# Reshaping a nanobody against Immunity protein 50

Let us begin with a phenylalanine. It sits on a strand of our target, Immunity protein 50 from Chitinophaga, with an acidic residue on either side, so a binder meets an oily ring and negative charge together. The structures and binding effects we discuss all come from computation, and none is a laboratory measurement.

Here is the target: MKIKDMITEIIRKYGHFSDALVLGFSFESNVYSSSGKGKIEVLINCMNSENDFEWEKVKLVFEEVMCFRLIENRNTSSVVVNAAMLNHDNGEIVFDFFPLMFNHKLVENPESDFVIRCKRLKYMVV

And here is the starting nanobody: QVQLQESGGGLVQPGGSLRLSCAASGSDFSSYMMGWYRQDPGKGRELVALIVTVFDIYYAGSVKGRFTISRDNAKNTVYLEMSSLKPEDTAVYYCNARYKRGRPRTPKFWGQGTQVTVSS

A model of the two together, with the target as the first chain:
């Protein structure tokens, strides 16, 4: 599968994940894999633009995870997504659940409490 | 609940422009995703444009590049700016509101419609 095609499909269906709800997060260390990189799964309830904006549960699978942050602050919620940034550049995928807005464009937030950088991304409806 | 009233329809020549407005009454306007649908007689309503947030805006392929949806939360109003109008854009245009809550089958609210006719 072509990574650019997968990302285009995710964006086409789910956009910026407006008002989505993060239902689950798991990290699995992959010490036995050839890359040595871990895997993250995020379960997210979001609207599908190709199904009359009905809500569905989606499992995002991040493979060859290079780094990530997930910080749960008592004064903010990491459960509700206002808008997310998904970008693929220079062979790296960045999925930032708390991006910044600059010139009407979502950009990566250096201080994001929830961001994943990886080499591969796939999804499935559950 | 929300009540919706469309305005701005009318007769226009091909290539012309119109601006539709939809005034919403009731509380909690910012909690709705707002849209425009259109309907030919005897057919179902088709999505024309939908604004979930300023980041998630959707258009039917037939109107992309010609129509622009926007909203003004201070005025509880959603707009459809239509340009380069074609005879096939002739329809009754309906404003629609749905809550952005994460539940299936959220209620949909409709206006009474405004006629747009594109004819020489």

We number each chain sequentially, without an antibody scheme. Our phenylalanine is target Phe53, and binder Met33, Leu50, Val52 and Tyr58 gather around it. The binder's CDR2 loop also reaches target His16 and Ser18, while CDR3 offers positive charges to target Asp19 and Asp52. Each variant is built from, and compared with, the current lead.

## Aspartate 56 to tyrosine, tyrosine 58 to lysine

With Tyr56 and Lys58 in CDR2, predicted affinity increases greatly. Binder Asp56 hydrogen-bonds to target His16 and Ser18. The larger tyrosine lies against target Tyr14, Gly15, Ser18, Met47, Ser49 and Phe53, and hydrogen-bonds to the backbone of Lys13, Met47 and Ser49. Binder Lys58 still touches target Phe53 and adds a bond to the Ser49 backbone.

A ring with a polar tip plausibly suits this mix of nonpolar surface and exposed backbone, though we cannot divide the credit between the substitutions. Both enter the current lead.

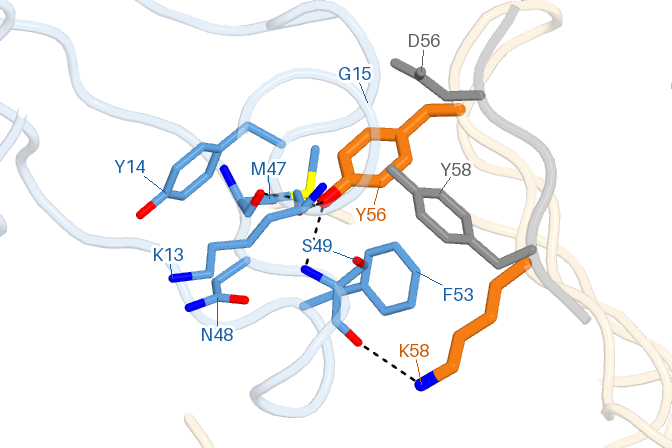
Aspartate 56 to tyrosine and tyrosine 58 to lysine, with old side chains gray, new ones orange, and target residues including Tyr14, Met47 and Phe53 blue. Dashes in these pictures mark polar contacts in a single prediction; the text follows the consensus of the predictions, so the two can differ.

## Arginine 103 to tyrosine

Tyrosine at CDR3 position 103 scores below the current lead, so the arginine stays. Neither residue holds a lasting contact with the target, and the interface offers no clear explanation.

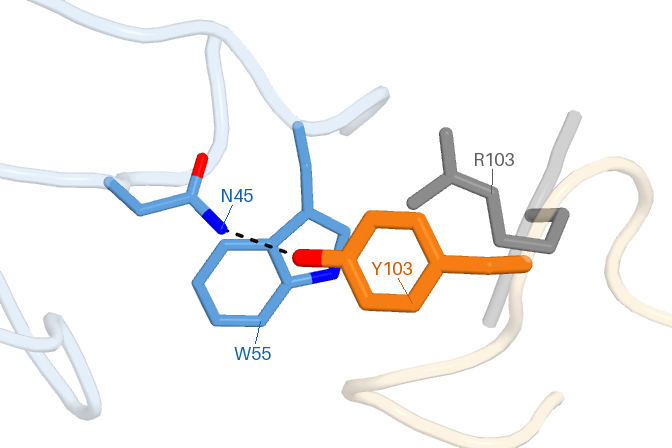
Arginine 103 to tyrosine, with target Asn45 and Trp55 and the old binder laid onto the new pose.

## Lysine 100 to arginine

Arginine at 100 has a strongly negative predicted effect, and this variant is set aside. In CDR3, Lys100 forms a salt bridge with target Asp19 and bonds through its backbone to target Trp55. The charge is preserved, yet the model cannot place the variant reliably, leaving no new contacts to interpret.

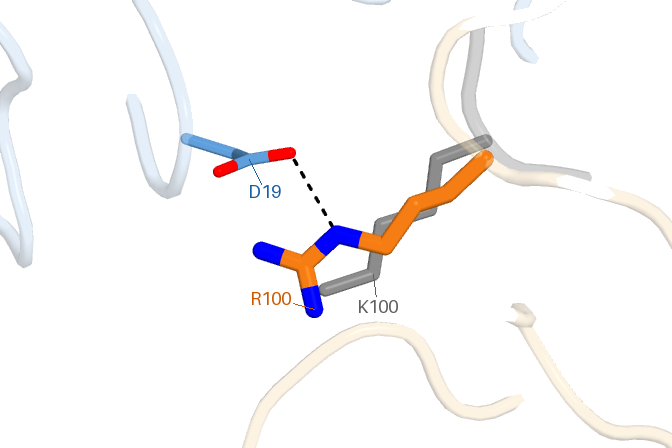
Lysine 100 to arginine, with target Asp19.

## Arginine 98 to histidine

With histidine at 98, the nanobody is much less likely to bind, by the model. Arg98, in CDR3, engages target Asp52 through both its charge and its backbone. The variant's placement is uncertain, but a shorter, mostly neutral histidine would probably struggle to do that job. Arg98 remains.

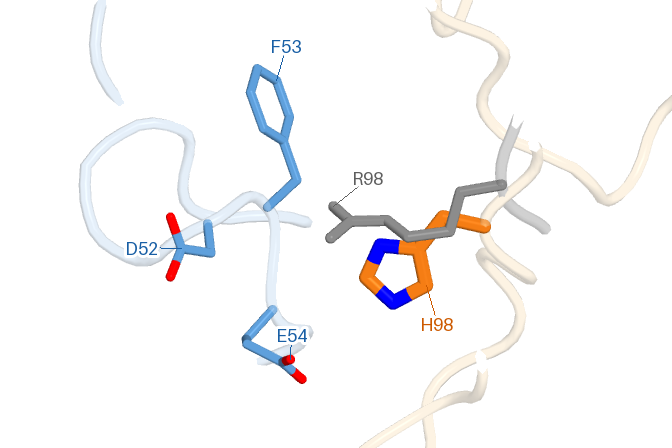
Arginine 98 to histidine, with target Asp52, Phe53 and Glu54.

## Tyrosine 56 to lysine, proline 104 to valine

Predicted affinity decreases sharply with Lys56 and Val104, and neither is kept. Binder Tyr56 covers a broad patch, whereas Pro104 in CDR3 only grazes target Glu54. Losing the ring is the likelier cause, but this pair yields no dependable complex to check.

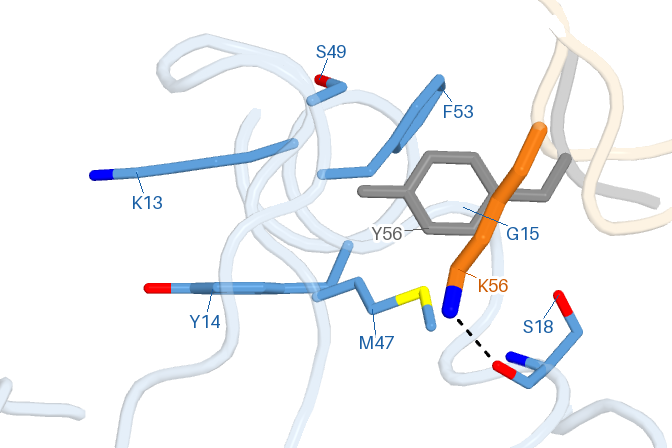
Tyrosine 56 to lysine, with target Tyr14, Met47 and Phe53.

## Tyrosine 32 to leucine, lysine 100 to arginine

Together, Leu32 and Arg100 are expected to enhance affinity, and both join the current lead. Position 32, in CDR1, has no stable target contact before or after. Arg100 repeats the lysine's bonds to target Asp19 and Trp55. Elsewhere, binder Arg101 gains a salt bridge to target Asp19, and binder Lys108 gains one to target Asp52.

Recall that Arg100 alone scores far lower. Leu32 makes the difference in that background, perhaps by changing how the loops settle, though we never see it alone.

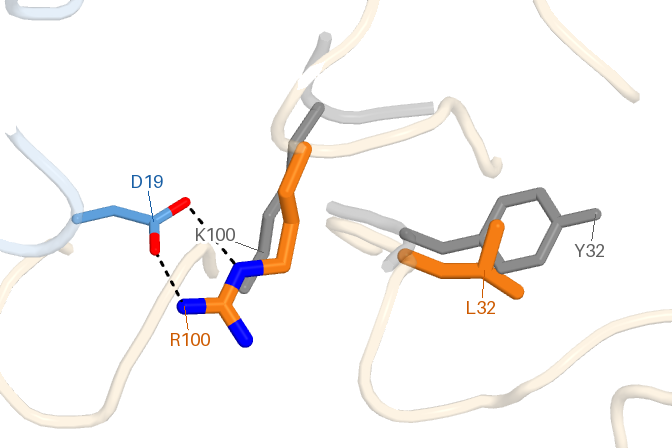
Tyrosine 32 to leucine and lysine 100 to arginine, with target Asp19.

## Leucine 50 to valine

For valine at CDR2 position 50, the predicted effect is positive, and the current lead takes it on. Both side chains rest against target Phe53, so the contacts do not explain the gain. Possibly the smaller valine accommodates the ring more comfortably.

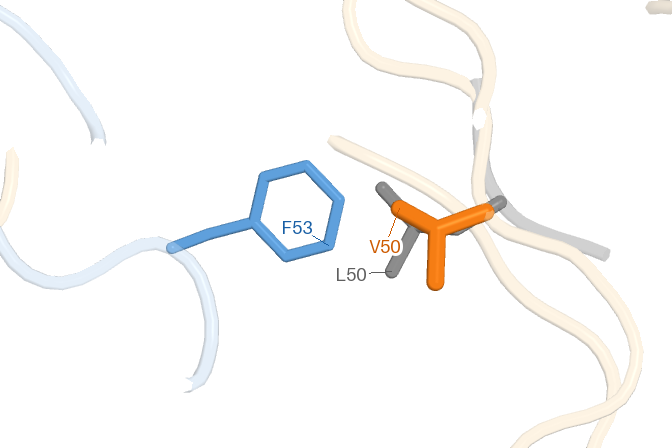
Leucine 50 to valine, with target Phe53.

## Methionine 33 to tyrosine, tyrosine 56 to lysine

The variant with Tyr33 and Lys56 scores far below the current lead and is dropped. Binder Met33, in CDR1, and Tyr56 both touch target Phe53. No trustworthy arrangement emerges once they are replaced, so disrupted packing around that ring is only an inference.

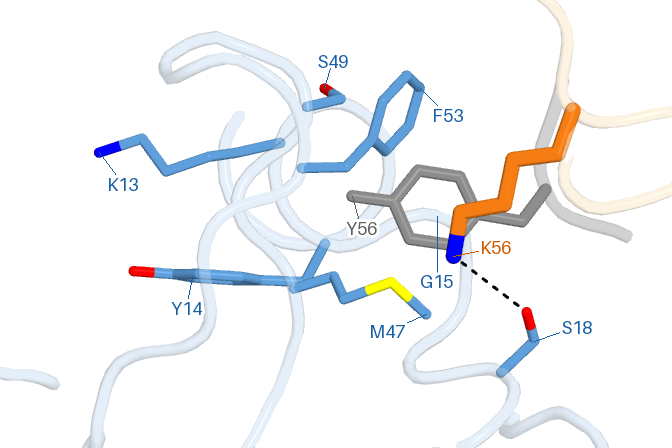
Tyrosine 56 to lysine, with target Met47, Ser49 and Phe53.

## Arginine 98 to tyrosine, arginine 100 to glutamine

Tyr98 with Gln100 is expected to reduce affinity greatly. The arginines pair with target Asp52 and Asp19, respectively, and neutral replacements cannot form salt bridges. That may be why the model finds no convincing fit. Both arginines stay.

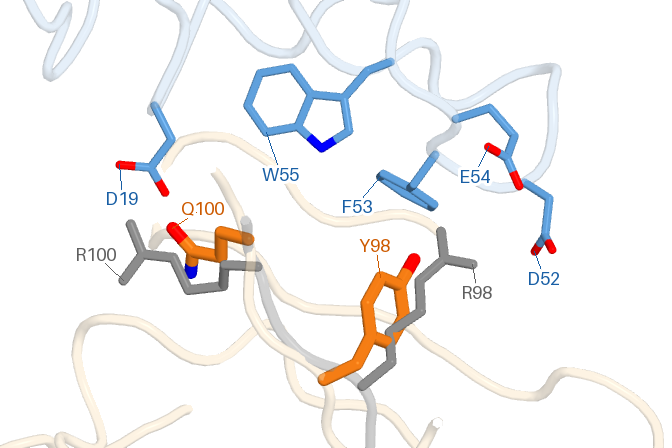
Arginine 98 to tyrosine and arginine 100 to glutamine, with target Asp19, Asp52 and Trp55.

## Arginine 101 to lysine, glycine 102 to serine

Lys101 and Ser102 leave predicted affinity about the same, so the current lead stands. CDR3 position 101 gives up its salt bridge to target Asp19 and takes over the backbone bond to target Trp55 from binder Arg100. Where glycine only brushes that tryptophan, Ser102 sits against it and hydrogen-bonds to target Asn45. Gains and losses may cancel.

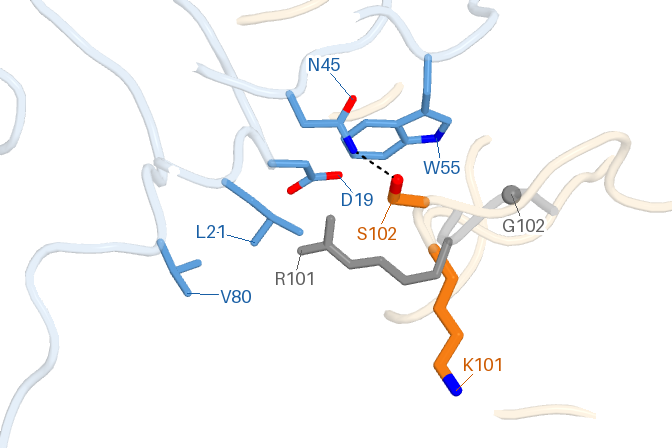
Arginine 101 to lysine and glycine 102 to serine, with target Asp19, Asn45 and Trp55.

## Arginine 101 to tyrosine, glycine 102 to tyrosine

Tyrosines at both 101 and 102 score roughly level with the current lead and are not adopted. Position 101 again loses its salt bridge, while binder Tyr102 leans on target Trp55. This stretch of CDR3 appears to tolerate quite different chemistry.

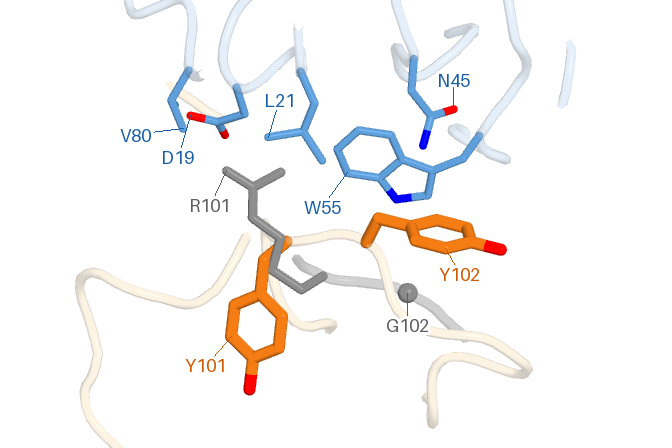
Arginine 101 to tyrosine and glycine 102 to tyrosine, with target Asp19, Leu21 and Trp55.

## Phenylalanine 55 to isoleucine, lysine 58 to tyrosine

With Ile55 and Tyr58, predicted affinity decreases steeply, and both are discarded. Binder Phe55 lies across target Asn82, Ala83, Met101 and Leu106, a largely nonpolar patch that isoleucine hardly reaches. Tyr58 still meets target Phe53 but lacks the lysine's bond to the Ser49 backbone. Binder Tyr56 also loses target Lys13 and Tyr14, suggesting that CDR2 sits less snugly overall.

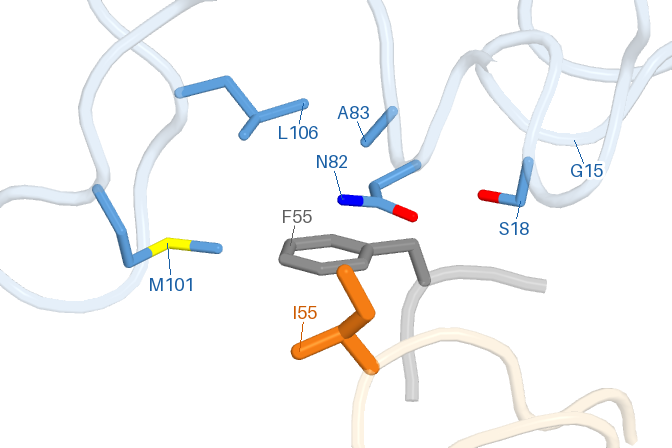
Phenylalanine 55 to isoleucine, with target Asn82, Ala83, Met101 and Leu106.

## Arginine 98 to glutamine

Glutamine at 98 makes binding far less likely, by the model. The arginine's salt bridge and hydrogen bond to target Asp52 disappear, and glutamine finds no steady partner. Taken with the histidine variant, this suggests a need for arginine's charge and reach. Arg98 is retained.

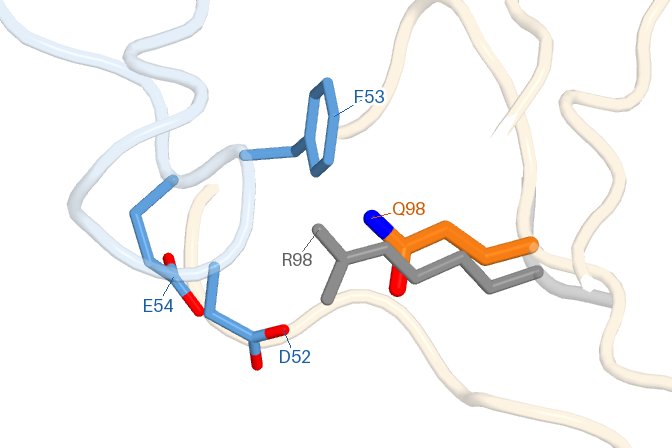
Arginine 98 to glutamine, with target Asp52, Phe53 and Glu54.

## Tyrosine 56 to glutamate

The predicted effect of glutamate at 56 is strongly negative. Like the starting aspartate, it bonds to target His16 and Ser18, abandoning the tyrosine's contacts with target Lys13, Tyr14, Met47, Ser49 and Phe53. Here position 56 changes alone, giving us our clearest evidence that local hydrogen bonds do not replace the ring's broad fit. Tyr56 stays.

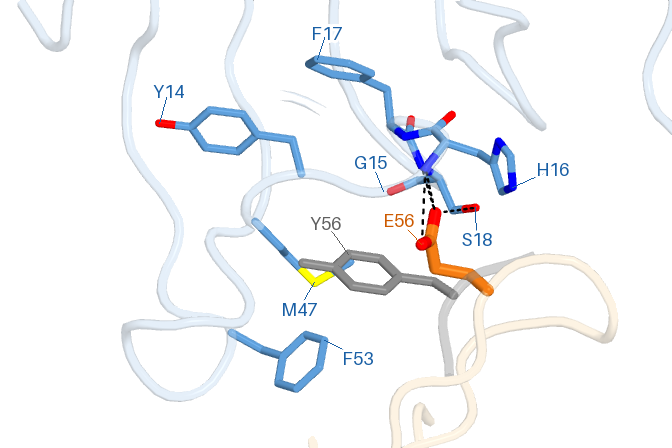
Tyrosine 56 to glutamate, with target His16, Ser18, Met47 and Phe53.

## Tyrosine 56 to lysine, arginine 98 to valine

Combining Lys56 with Val98 scores far below the current lead, which is unchanged. The pair removes both the ring beside target Phe53 and a charge facing target Asp52. Either loss could plausibly suffice, but the modelled complex is too uncertain to read.

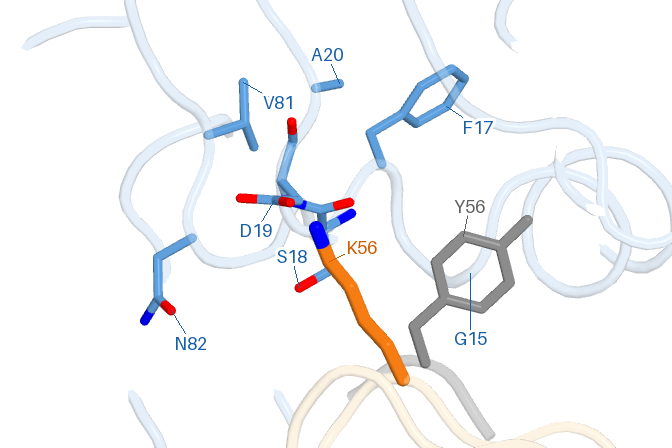
Tyrosine 56 to lysine, with the variant laid onto the earlier design's pose and target Ser18, Asp19 and Asn82 drawn.

## Threonine 53 to valine, phenylalanine 55 to histidine

A large decrease in predicted affinity accompanies Val53 and His55 in CDR2, so neither goes forward. Valine lacks the hydroxyl that threonine offers target Ser18. Histidine bonds to that serine instead, but leaves the patch around target Met101 and Leu106. The new bond apparently cannot repay these losses.

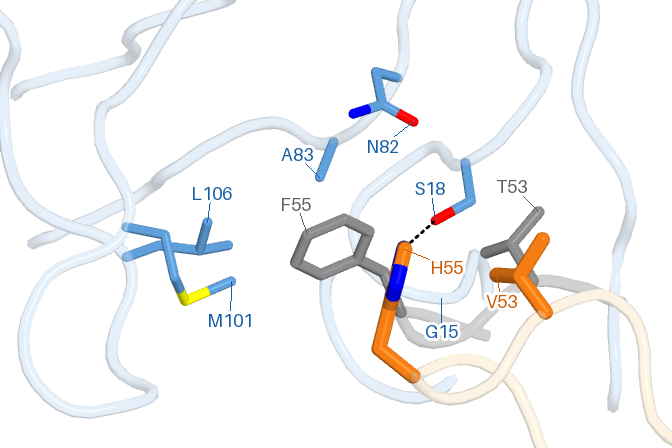
Threonine 53 to valine and phenylalanine 55 to histidine, with target Ser18, Met101 and Leu106.

## Lysine 108 to arginine

Arginine at CDR3 position 108 is expected to reduce affinity, and the lysine remains. Either residue forms a salt bridge with target Asp52, but in the variant binder Arg100 loses its backbone bond to target Trp55. The bulkier group may nudge the loop.

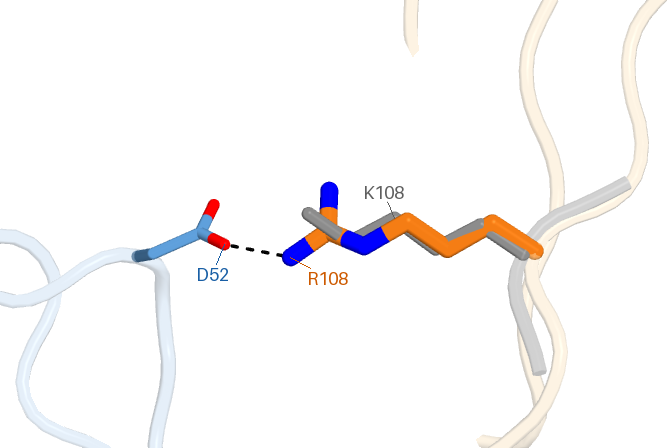
Lysine 108 to arginine, with target Asp52.

## Phenylalanine 55 to leucine, arginine 101 to phenylalanine

Leu55 with Phe101 scores below the current lead and is not kept. Leucine holds on to target Met101 and Leu106 but misses Asn82 and Ala83. Binder position 101 trades its salt bridge to target Asp19 for a backbone bond to target Trp55. Since other variants tolerate changes at 101, reduced coverage at 55 seems the likelier cost.

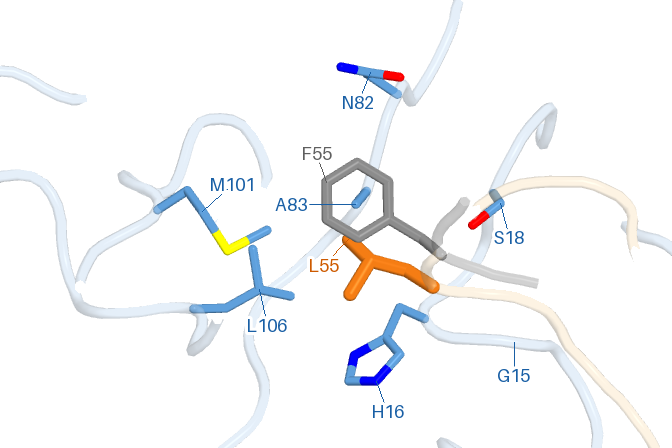
Phenylalanine 55 to leucine, with target Asn82, Ala83, Met101 and Leu106.

## The resulting design and what the target wants

The best design overall carries tyrosine 32 to leucine, leucine 50 to valine, aspartate 56 to tyrosine, tyrosine 58 to lysine and lysine 100 to arginine. Its predicted affinity is far above that of the start, and its interface is modelled with confidence.

Here is its sequence: QVQLQESGGGLVQPGGSLRLSCAASGSDFSSLMMGWYRQDPGKGRELVAVIVTVFYIKYAGSVKGRFTISRDNAKNTVYLEMSSLKPEDTAVYYCNARYRRGRPRTPKFWGQGTQVTVSS

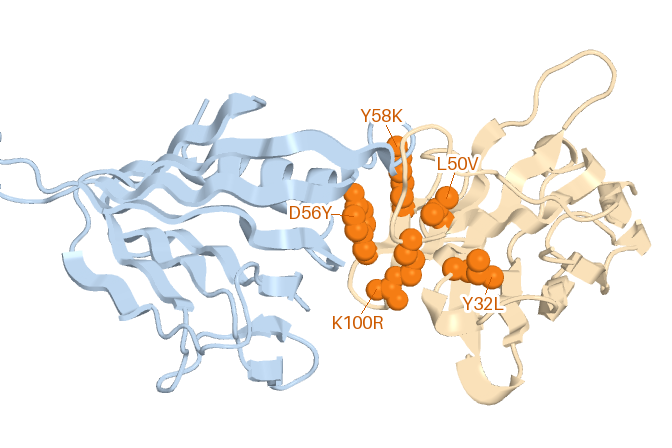
The whole final complex, with the target pale blue, the binder pale orange and side chains that differ from the start as orange spheres.

So what should we take away? The predictions favor an aromatic CDR2. Binder Tyr56 spans the surface from target Tyr14 to Phe53 while bonding to backbone, and binder Phe55 covers the patch around target Met101. Binder Met33, Val50 and Val52 give target Phe53 nonpolar company, with binder Lys58 reaching the target's Ser49 backbone.

In CDR3, they favor positive charge: Arg98 above all, joined by Lys108 at target Asp52, and Arg100 at target Asp19 when binder Leu32 accompanies it. Binder positions 101 and 102 look more forgiving.

They argue against a charged residue at binder position 56, a smaller or polar one at 55, and any of the replacements tried at 98. Finally, treat lysine and arginine as distinct choices, because the same charge can give very different predicted affinities.